Side-chain substitutions in a nanobody against a DNA-binding protein

We start with a nanobody of 117 residues, modelled against a face of a DNA-binding protein that is made mostly of beta strands. All three CDR loops and part of the framework touch this target.

The target's sequence: MNIKATNSTAVSKVTTDIKIKYRMSTRGTETVKDVTAEISNDETVVGFFNISKNGVTGFSLHEDHGLTPEEVKQVFQTAIDDCSEVLK

The starting nanobody: EVQLVESGGGLVQPGGSLTLSCAASGFTLPILQMAWYRQAPGKKRELVAYIWIQGMYGYMKSVKGRFTISRDNAKNSVYLQMNSLRAEDTAVYYCAALEFYATDLYWGQGTLVTVSS

This is the structural model for those sequences.
């Protein structure tokens, strides 16, 4: 069920194999309220997060996600940078 | 105190259907995401389907078109309708929940689905 049908999507390539797929939700207010995301490694979803204007509101990585600590840092940095423009 | 209780697993023939249910209790904040994972013997646990509180959802490639995830936010429950079942769908299915502001998932105990002639 897609509430309000106002979702949009974007993808960031962190590395060759590591990608973040974003979906943005307005929750009926016409402004972006939060961004939900899939983190994938080699085409497999390995985690999720949700970011609002005031910070991360949920985050999980699967136990066997296959990312190095440096790649995890890159994912977070990329996500924060990408979402800061949308969540102003 | 926090519980996720799965039900609906069992033995079914190929081509058959099952509905899995998971009821969440004991959470003090909203549950942002509920999901189904599965683990076959000797295999890694894998994501099957997820659904966010906002209604956004997704499926792993091999089940897309055969499985349907839904949730009832008033009941804190998630469901997995599994149609056109195949032998490779045999696994223990786990319910998972991501609570608002959490950094780890909560897990249920699992329910066994066996697809066999």
């Amino acid at each position: 069920m897609n509430i309000k049908a106002t979702n949009s999507t974007a993808v960031s390539k962190v590395t060759t194999d590591i990608k973040i797929k974003y979906r943005m939700s307005t929750r009926g207010t016409e402004t972006v309220k939060d961004v939900t995301a899939e983190i994938s490694n080699d085409e497999t979803v390995v985690g999720f997060f949700n970011i609002s204007k005031n910070g991360v509101t949920g985050f999980s990585l699967h136990e066997d996600h296959g990312l190095t600590p440096e790649e995890v840092k890159q994912v977070f940095q990329t996500a924060i940078d990408d979402c800061s423009e949308v969540l102003k | 105190e926090v519980q996720l209780v799965e039900s609906g697993g069992g033995l079914v023939q190929p081509g058959g259907s099952l509905t899995l249910s998971c009821a969440a209790s004991g959470f003090t904040l909203p549950i942002l995401q509920m999901a189904w994972y599965r683990q076959a013997p000797g295999k890694k646990r894998e994501l099957v389907a997820y659904i966010w509180i906002q209604g956004m959802y997704g499926y792993m490639k091999s089940v897309k078109g055969r499985f349907t995830i839904s949730r009832d936010n008033a009941k804190n429950s998630v469901y997995l309708q599994m149609n056109s079942l195949r032998a490779e769908d045999t696994a223990v299915y786990y319910c998972a929940a991501l609570e608002f502001y959490a950094t780890d998932l909560y897990w249920g105990q699992g329910t066994l689905v066996t697809v066999s002639s």

Every structure and every effect on binding here is a computed prediction rather than a measurement. Residues are numbered sequentially along each chain, without an antibody numbering scheme.

The target's F48 is a useful landmark, because the binder's Q33, L47, Y50 and W52 gather around it. CDR2 also reaches the target's N7, R23, D34 and E38, while CDR3 makes backbone hydrogen bonds with the target strand carrying T57 and F59. From the framework, Y37 hydrogen-bonds to the target's H62, and K44 forms a salt bridge with its D64. We compare each mutant with the running best, beginning with this design.

1. The first mutant combines M56F in CDR2 with D104S in CDR3, and it comes out far ahead in the prediction. The methionine rests against the target's N7 and R23; the phenylalanine keeps both and extends to M24 and T36. Position 104 only grazes the target before and after, and the binder's Y50 stops packing against the target's E38. A broad, flat ring covering more surface is a plausible source of the gain, but this mutant cannot divide the credit. Both substitutions go into the running best.

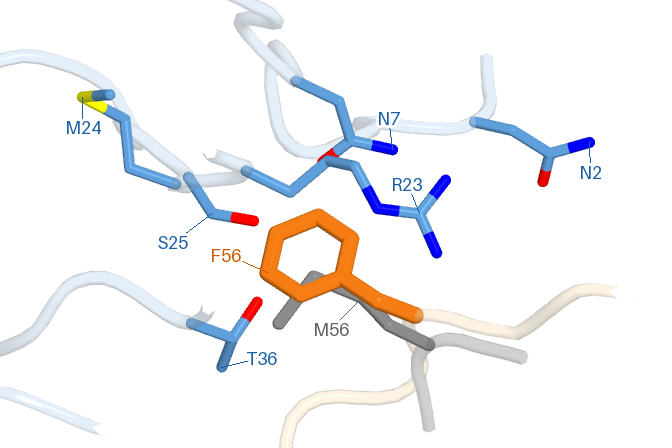
M56F is shown with target residues including N7, R23, M24 and T36, with the old side chain in gray, the new one in orange and the target's residues in blue. Each close-up shows one of several predicted models, with close polar atoms joined by dashes; a bond that most other predictions lack is treated as absent in the text.

2. A102L, in CDR3, ranks far lower than the running best. Alanine and leucine both make the backbone hydrogen bond to the target's F59, so the contacts do not explain the drop. Perhaps a bulky side chain is hard to accommodate in this part of the loop. We keep alanine.

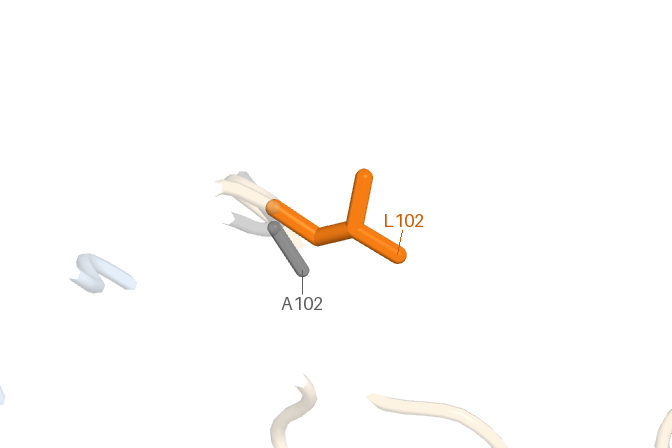
A102L is shown with no target residue near enough to be drawn.

3. Together, W52N and L98W are predicted to diminish binding greatly. In the running best, W52 lies across the target's T36, F48, F49 and N50, while L98 brushes its G58, F59 and S60. The mutant cannot be placed reliably, so we have no new contacts to read. Losing the large ring at 52 could leave a gap, and adding one at 98 could crowd the strand; either or both may be responsible.

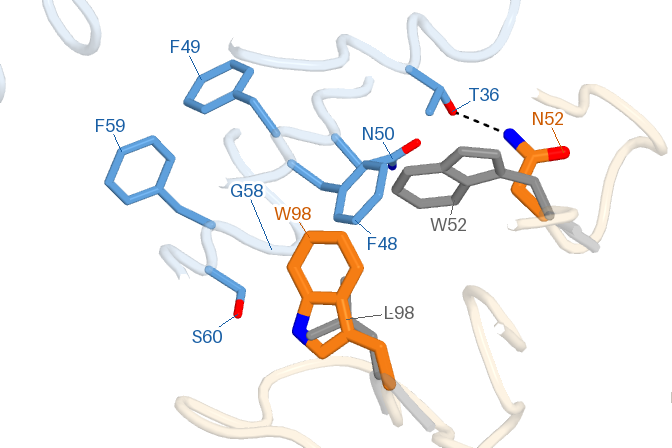
W52N and L98W appear with the target's T36, F48, F49, N50, G58, F59 and S60.

4. F56L comes out behind in the prediction. Where phenylalanine covers the target's N7, R23, M24 and T36, leucine holds only R23, although the binder's Y50 settles back against the target's E38. Both side chains are hydrophobic, so we can infer that this patch favors the reach and flat face of the ring. With S104 unchanged, the comparison also shows that F56 matters to the prediction in its own right.

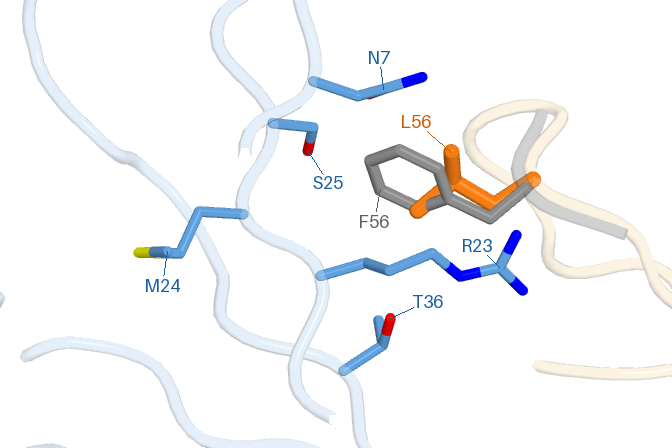
F56L is drawn beside the target's N7, R23, M24, S25 and T36.

5. Next we pair W52L with F56Y, and the mutant ranks far lower. Its position on the target is uncertain. Leucine offers less surface than tryptophan to the area around the target's F48, and tyrosine brings a hydroxyl that needs room and a partner near the target's N7 and M24. Since the two arrive together, we cannot say whether tyrosine alone would be tolerated.

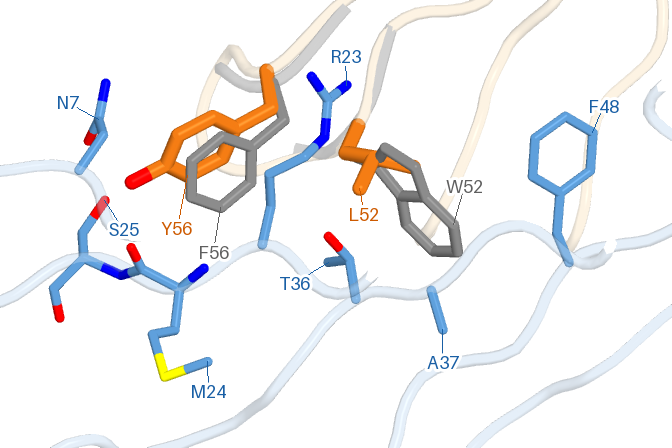
W52L and F56Y are laid onto the earlier design's pose, near target residues including R23, M24, T36 and F48.

6. The combination of F56N and F100A is predicted to destabilize the complex severely. Beforehand, F56 covers the patch around the target's R23 and F100 leans on its T57; afterward, no dependable arrangement emerges. Each substitution trades an aromatic ring for something much smaller, so lost packing is a reasonable guess, though we cannot assign it to one site.

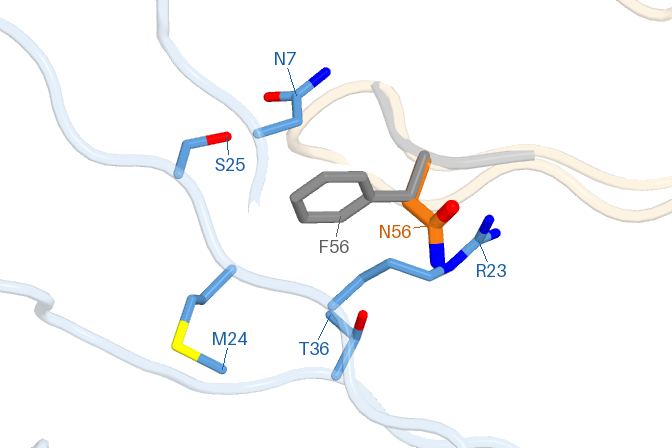
F56N is superimposed on the earlier design's pose, alongside the target's N7, R23, M24, S25 and T36.

7. With F56L and S104T, the mutant falls far behind in the prediction. Leucine reaches the target's R23 and T36 this time but lacks the ring's contacts with N7 and M24, and the binder's Y50 again rests on the target's E38. Serine at 104 skims the target's F59 and S60, whereas threonine skims only F59. The drop is larger than for F56L alone, which suggests a cost for the branched threonine that such light contacts do little to explain.

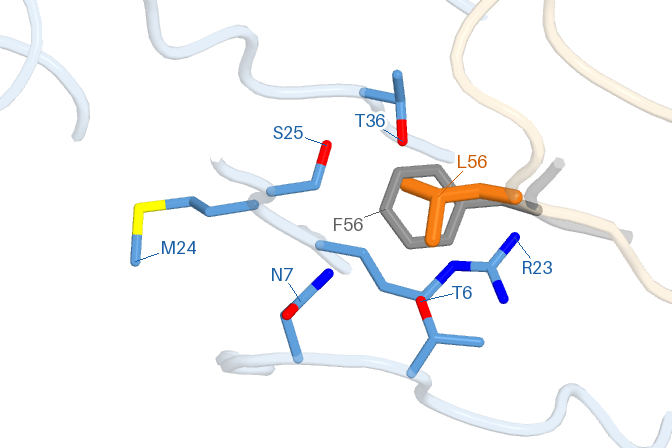
F56L is seen with the target's T6, N7, R23, M24, S25 and T36.

8. Changing two neighbors in CDR3, Y101G and A102S, leaves the ranking about the same. The tyrosine's packing against the target's T57 disappears, yet the backbone hydrogen bonds from 101 to T57 and from 102 to F59 survive. This stretch seems to hold on mainly through its backbone, as paired strands do. Serine is also small, which fits the idea that bulk is the trouble in A102L. The running best keeps Y101 and A102.

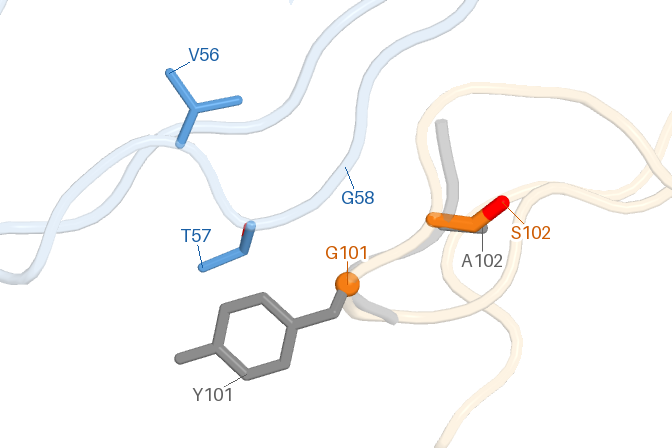
Y101G and A102S are shown by the target's V56, T57 and G58.

9. Y50I, in CDR2, is predicted to diminish binding sharply. The tyrosine hydrogen-bonds to the target's R23 and E38 while its ring lies against F48. With isoleucine, the model finds no trustworthy placement for the nanobody. Isoleucine is shorter and its side chain cannot form hydrogen bonds, so it probably cannot serve a site that mixes charged and aromatic residues.

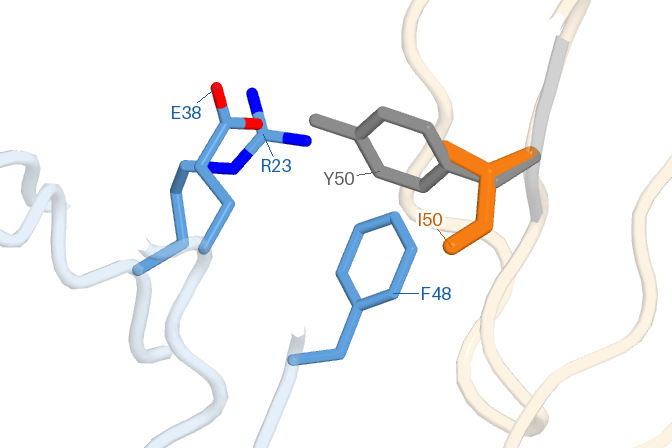
Y50I is overlaid on the earlier design's pose, with the target's R23, E38 and F48.

10. In CDR1, L32P ranks far lower. Leucine sits against the target's N50, and proline makes no lasting contact with the target. New packing appears elsewhere, from the binder's K44, L47 and Y50 to the target's D64, H62 and E38 respectively, without making up the difference. The cost may come from the missing contact, from proline's constraint on the loop backbone, or from both.

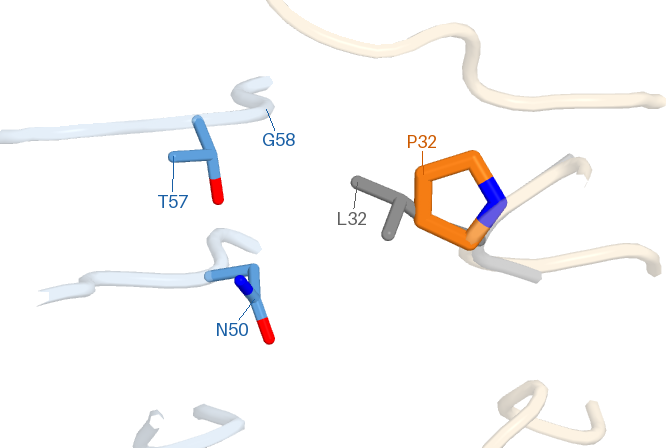
L32P is pictured with the target's N50, T57 and G58.

11. F100R, in CDR3, is predicted to boost binding. Like phenylalanine, arginine lies against the target's T57, and it adds a salt bridge to D34. Meanwhile the binder's Q54 gives up hydrogen bonds to the target's D34 and N50, and W52 loses its packing with the target's F49. The exchange presumably pays because arginine offers both a long stem for packing and a positive tip for the acidic loop residue. R100 joins the running best.

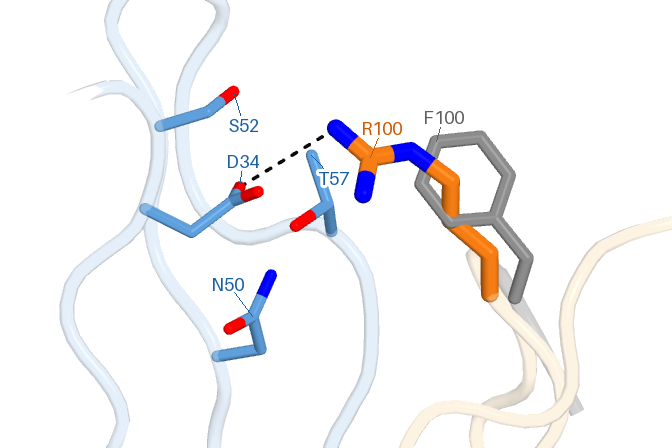
F100R appears among the target's D34, N50, S52 and T57.

12. The Y50N mutant comes out far behind in the prediction. Asparagine keeps the hydrogen bond to the target's E38 but loses the one to R23, along with the packing against F48. Farther off, W52 leaves the target's N50, and R100 loses its salt bridge as the binder's Q54 returns to the target's D34. Taken with Y50I, this suggests that neither a hydrophobic nor a polar side chain is enough, and that tyrosine suits the site by being both.

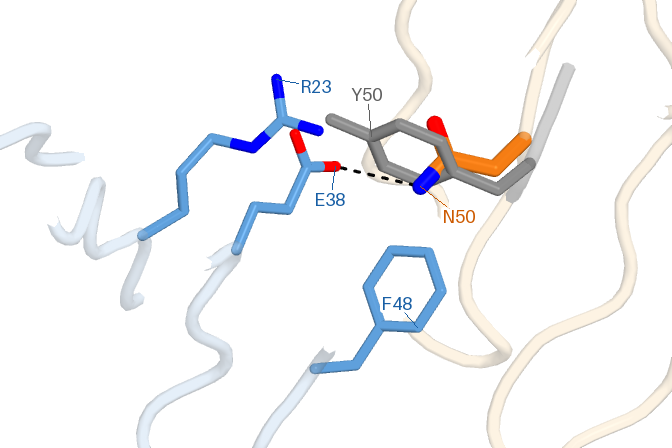
Y50N is drawn with the target's R23, E38 and F48.

13. L105N, late in CDR3, ranks higher. Leucine presses against the target's S60, whereas asparagine only brushes it, and the binder's W52 regains its contact with the target's F49. A lighter touch at 105 is no obvious reason for a gain. One possibility is that a polar side chain is more comfortable beside serine, and another is that the neighboring loops settle differently. We carry N105 forward.

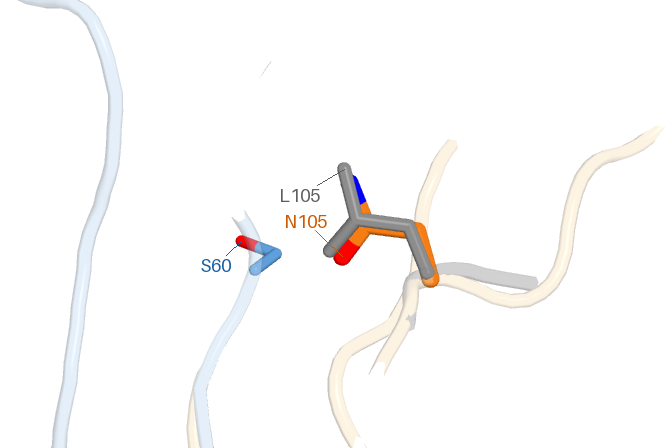
L105N is shown next to the target's S60.

14. W52F with Y101V is predicted to destabilize the complex greatly. In the running best, W52 spans the target's T36, F48 and F49, and Y101 meets its T57 through packing and a backbone hydrogen bond. The mutant has no reliable pose to compare. Because glycine at 101 is tolerated in mutant 8, suspicion falls on the smaller ring at 52, but valine may carry a cost of its own.

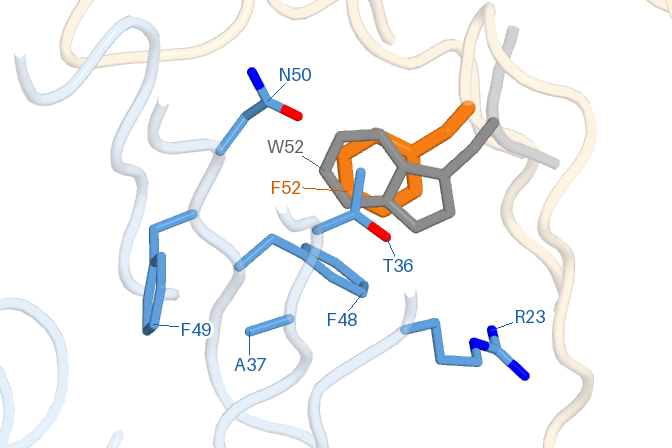
W52F is seen with the target's R23, T36, A37, F48, F49 and N50.

15. Q33L, in CDR1, comes out roughly level in the prediction. Glutamine and leucine both rest on the target's F48, and the binder's N105 picks up a hydrogen bond to the target's S60. Position 33 apparently supplies a medium-sized packing surface, with little need for the amide. We stay with glutamine.

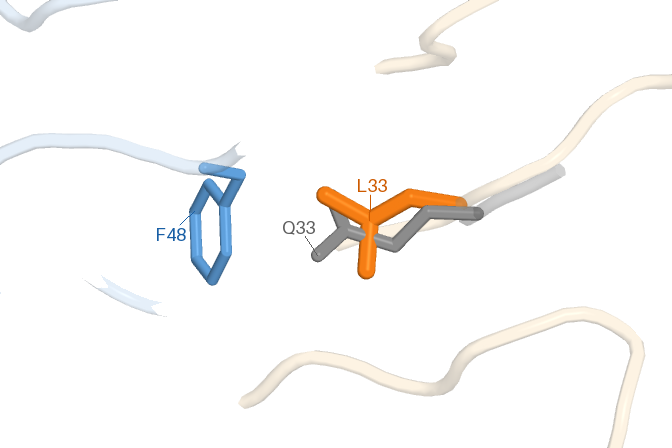
Q33L is pictured beside the target's F48.

16. On its own, F56N ranks far lower. In the running best, the ring now lies over the target's N7, R23, M24 and S25, and with asparagine the nanobody cannot be positioned with confidence. Here the substitution is isolated, as it is not in mutant 6. Although several of those target residues are polar, the patch seems to favor a broad surface laid over it more than a small hydrogen-bonding group.

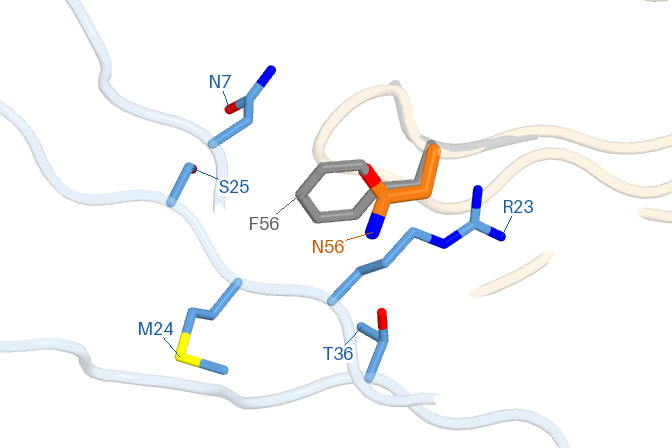
F56N is placed onto the earlier design's pose, by the target's N7, R23, M24, S25 and T36.

17. N105P is predicted to diminish binding. Both residues make only glancing contact with the target's S60, but their neighbors change: the binder's T103 stops packing against the target's F59, and S104 loses its backbone hydrogen bond to that residue. New packing of L47 on the target's H62 and of R100 on its T57 does not compensate. Proline's rigid backbone probably disturbs the way CDR3 follows the target strand, and N105 stays.

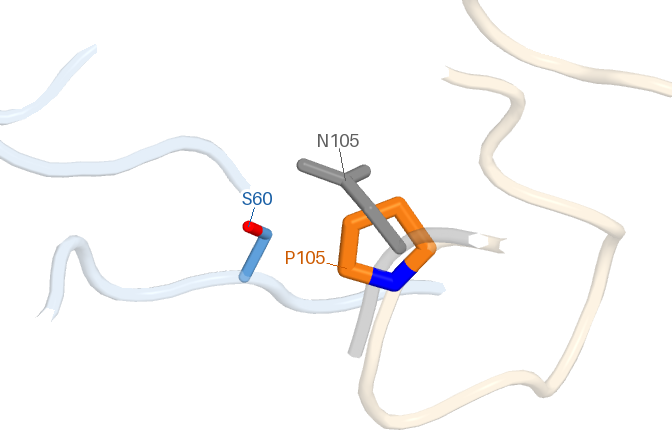
N105P is drawn with the target's S60.

The best design overall is mutant 13, which carries M56F, F100R, D104S and L105N. It ranks far higher than the starting design, and its interface is predicted with confidence.

Its sequence: EVQLVESGGGLVQPGGSLTLSCAASGFTLPILQMAWYRQAPGKKRELVAYIWIQGFYGYMKSVKGRFTISRDNAKNSVYLQMNSLRAEDTAVYYCAALERYATSNYWGQGTLVTVSS

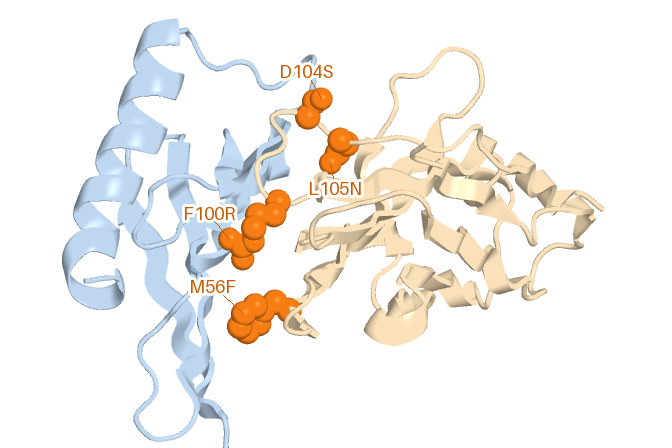
The whole final complex is shown with the target in pale blue, the binder in pale orange and the side chains that differ from the start as orange spheres.

So what does this target want from a binder? In CDR2, the predictions favor aromatic side chains. Tyrosine at 50 links the target's R23 and E38 while lying against F48, and phenylalanine at 56 covers the target's N7 and the stretch from R23 to S25. Tryptophan at 52 spans the target's T36, F48 and F49. Every mutant lacking it ranks far lower, although each also carries a second substitution.

In CDR3, the predictions favor a backbone that pairs with the target's T57 and F59 through positions 101, 102 and 104. They also favor arginine at 100 to meet the target's D34, a small residue at 102, serine over threonine at 104 in the one setting tested, and asparagine over leucine or proline at 105. In CDR1 they favor keeping leucine at 32 against the target's N50, while the side chains at 33 and, back in CDR3, at 101 appear more forgiving. The framework contacts from Y37, K44 and L47 persist in the final design, but no mutant tests them.

By the same predictions, the things to avoid are smaller replacements for the CDR2 aromatics, bulk at 102, and proline at 32 or 105.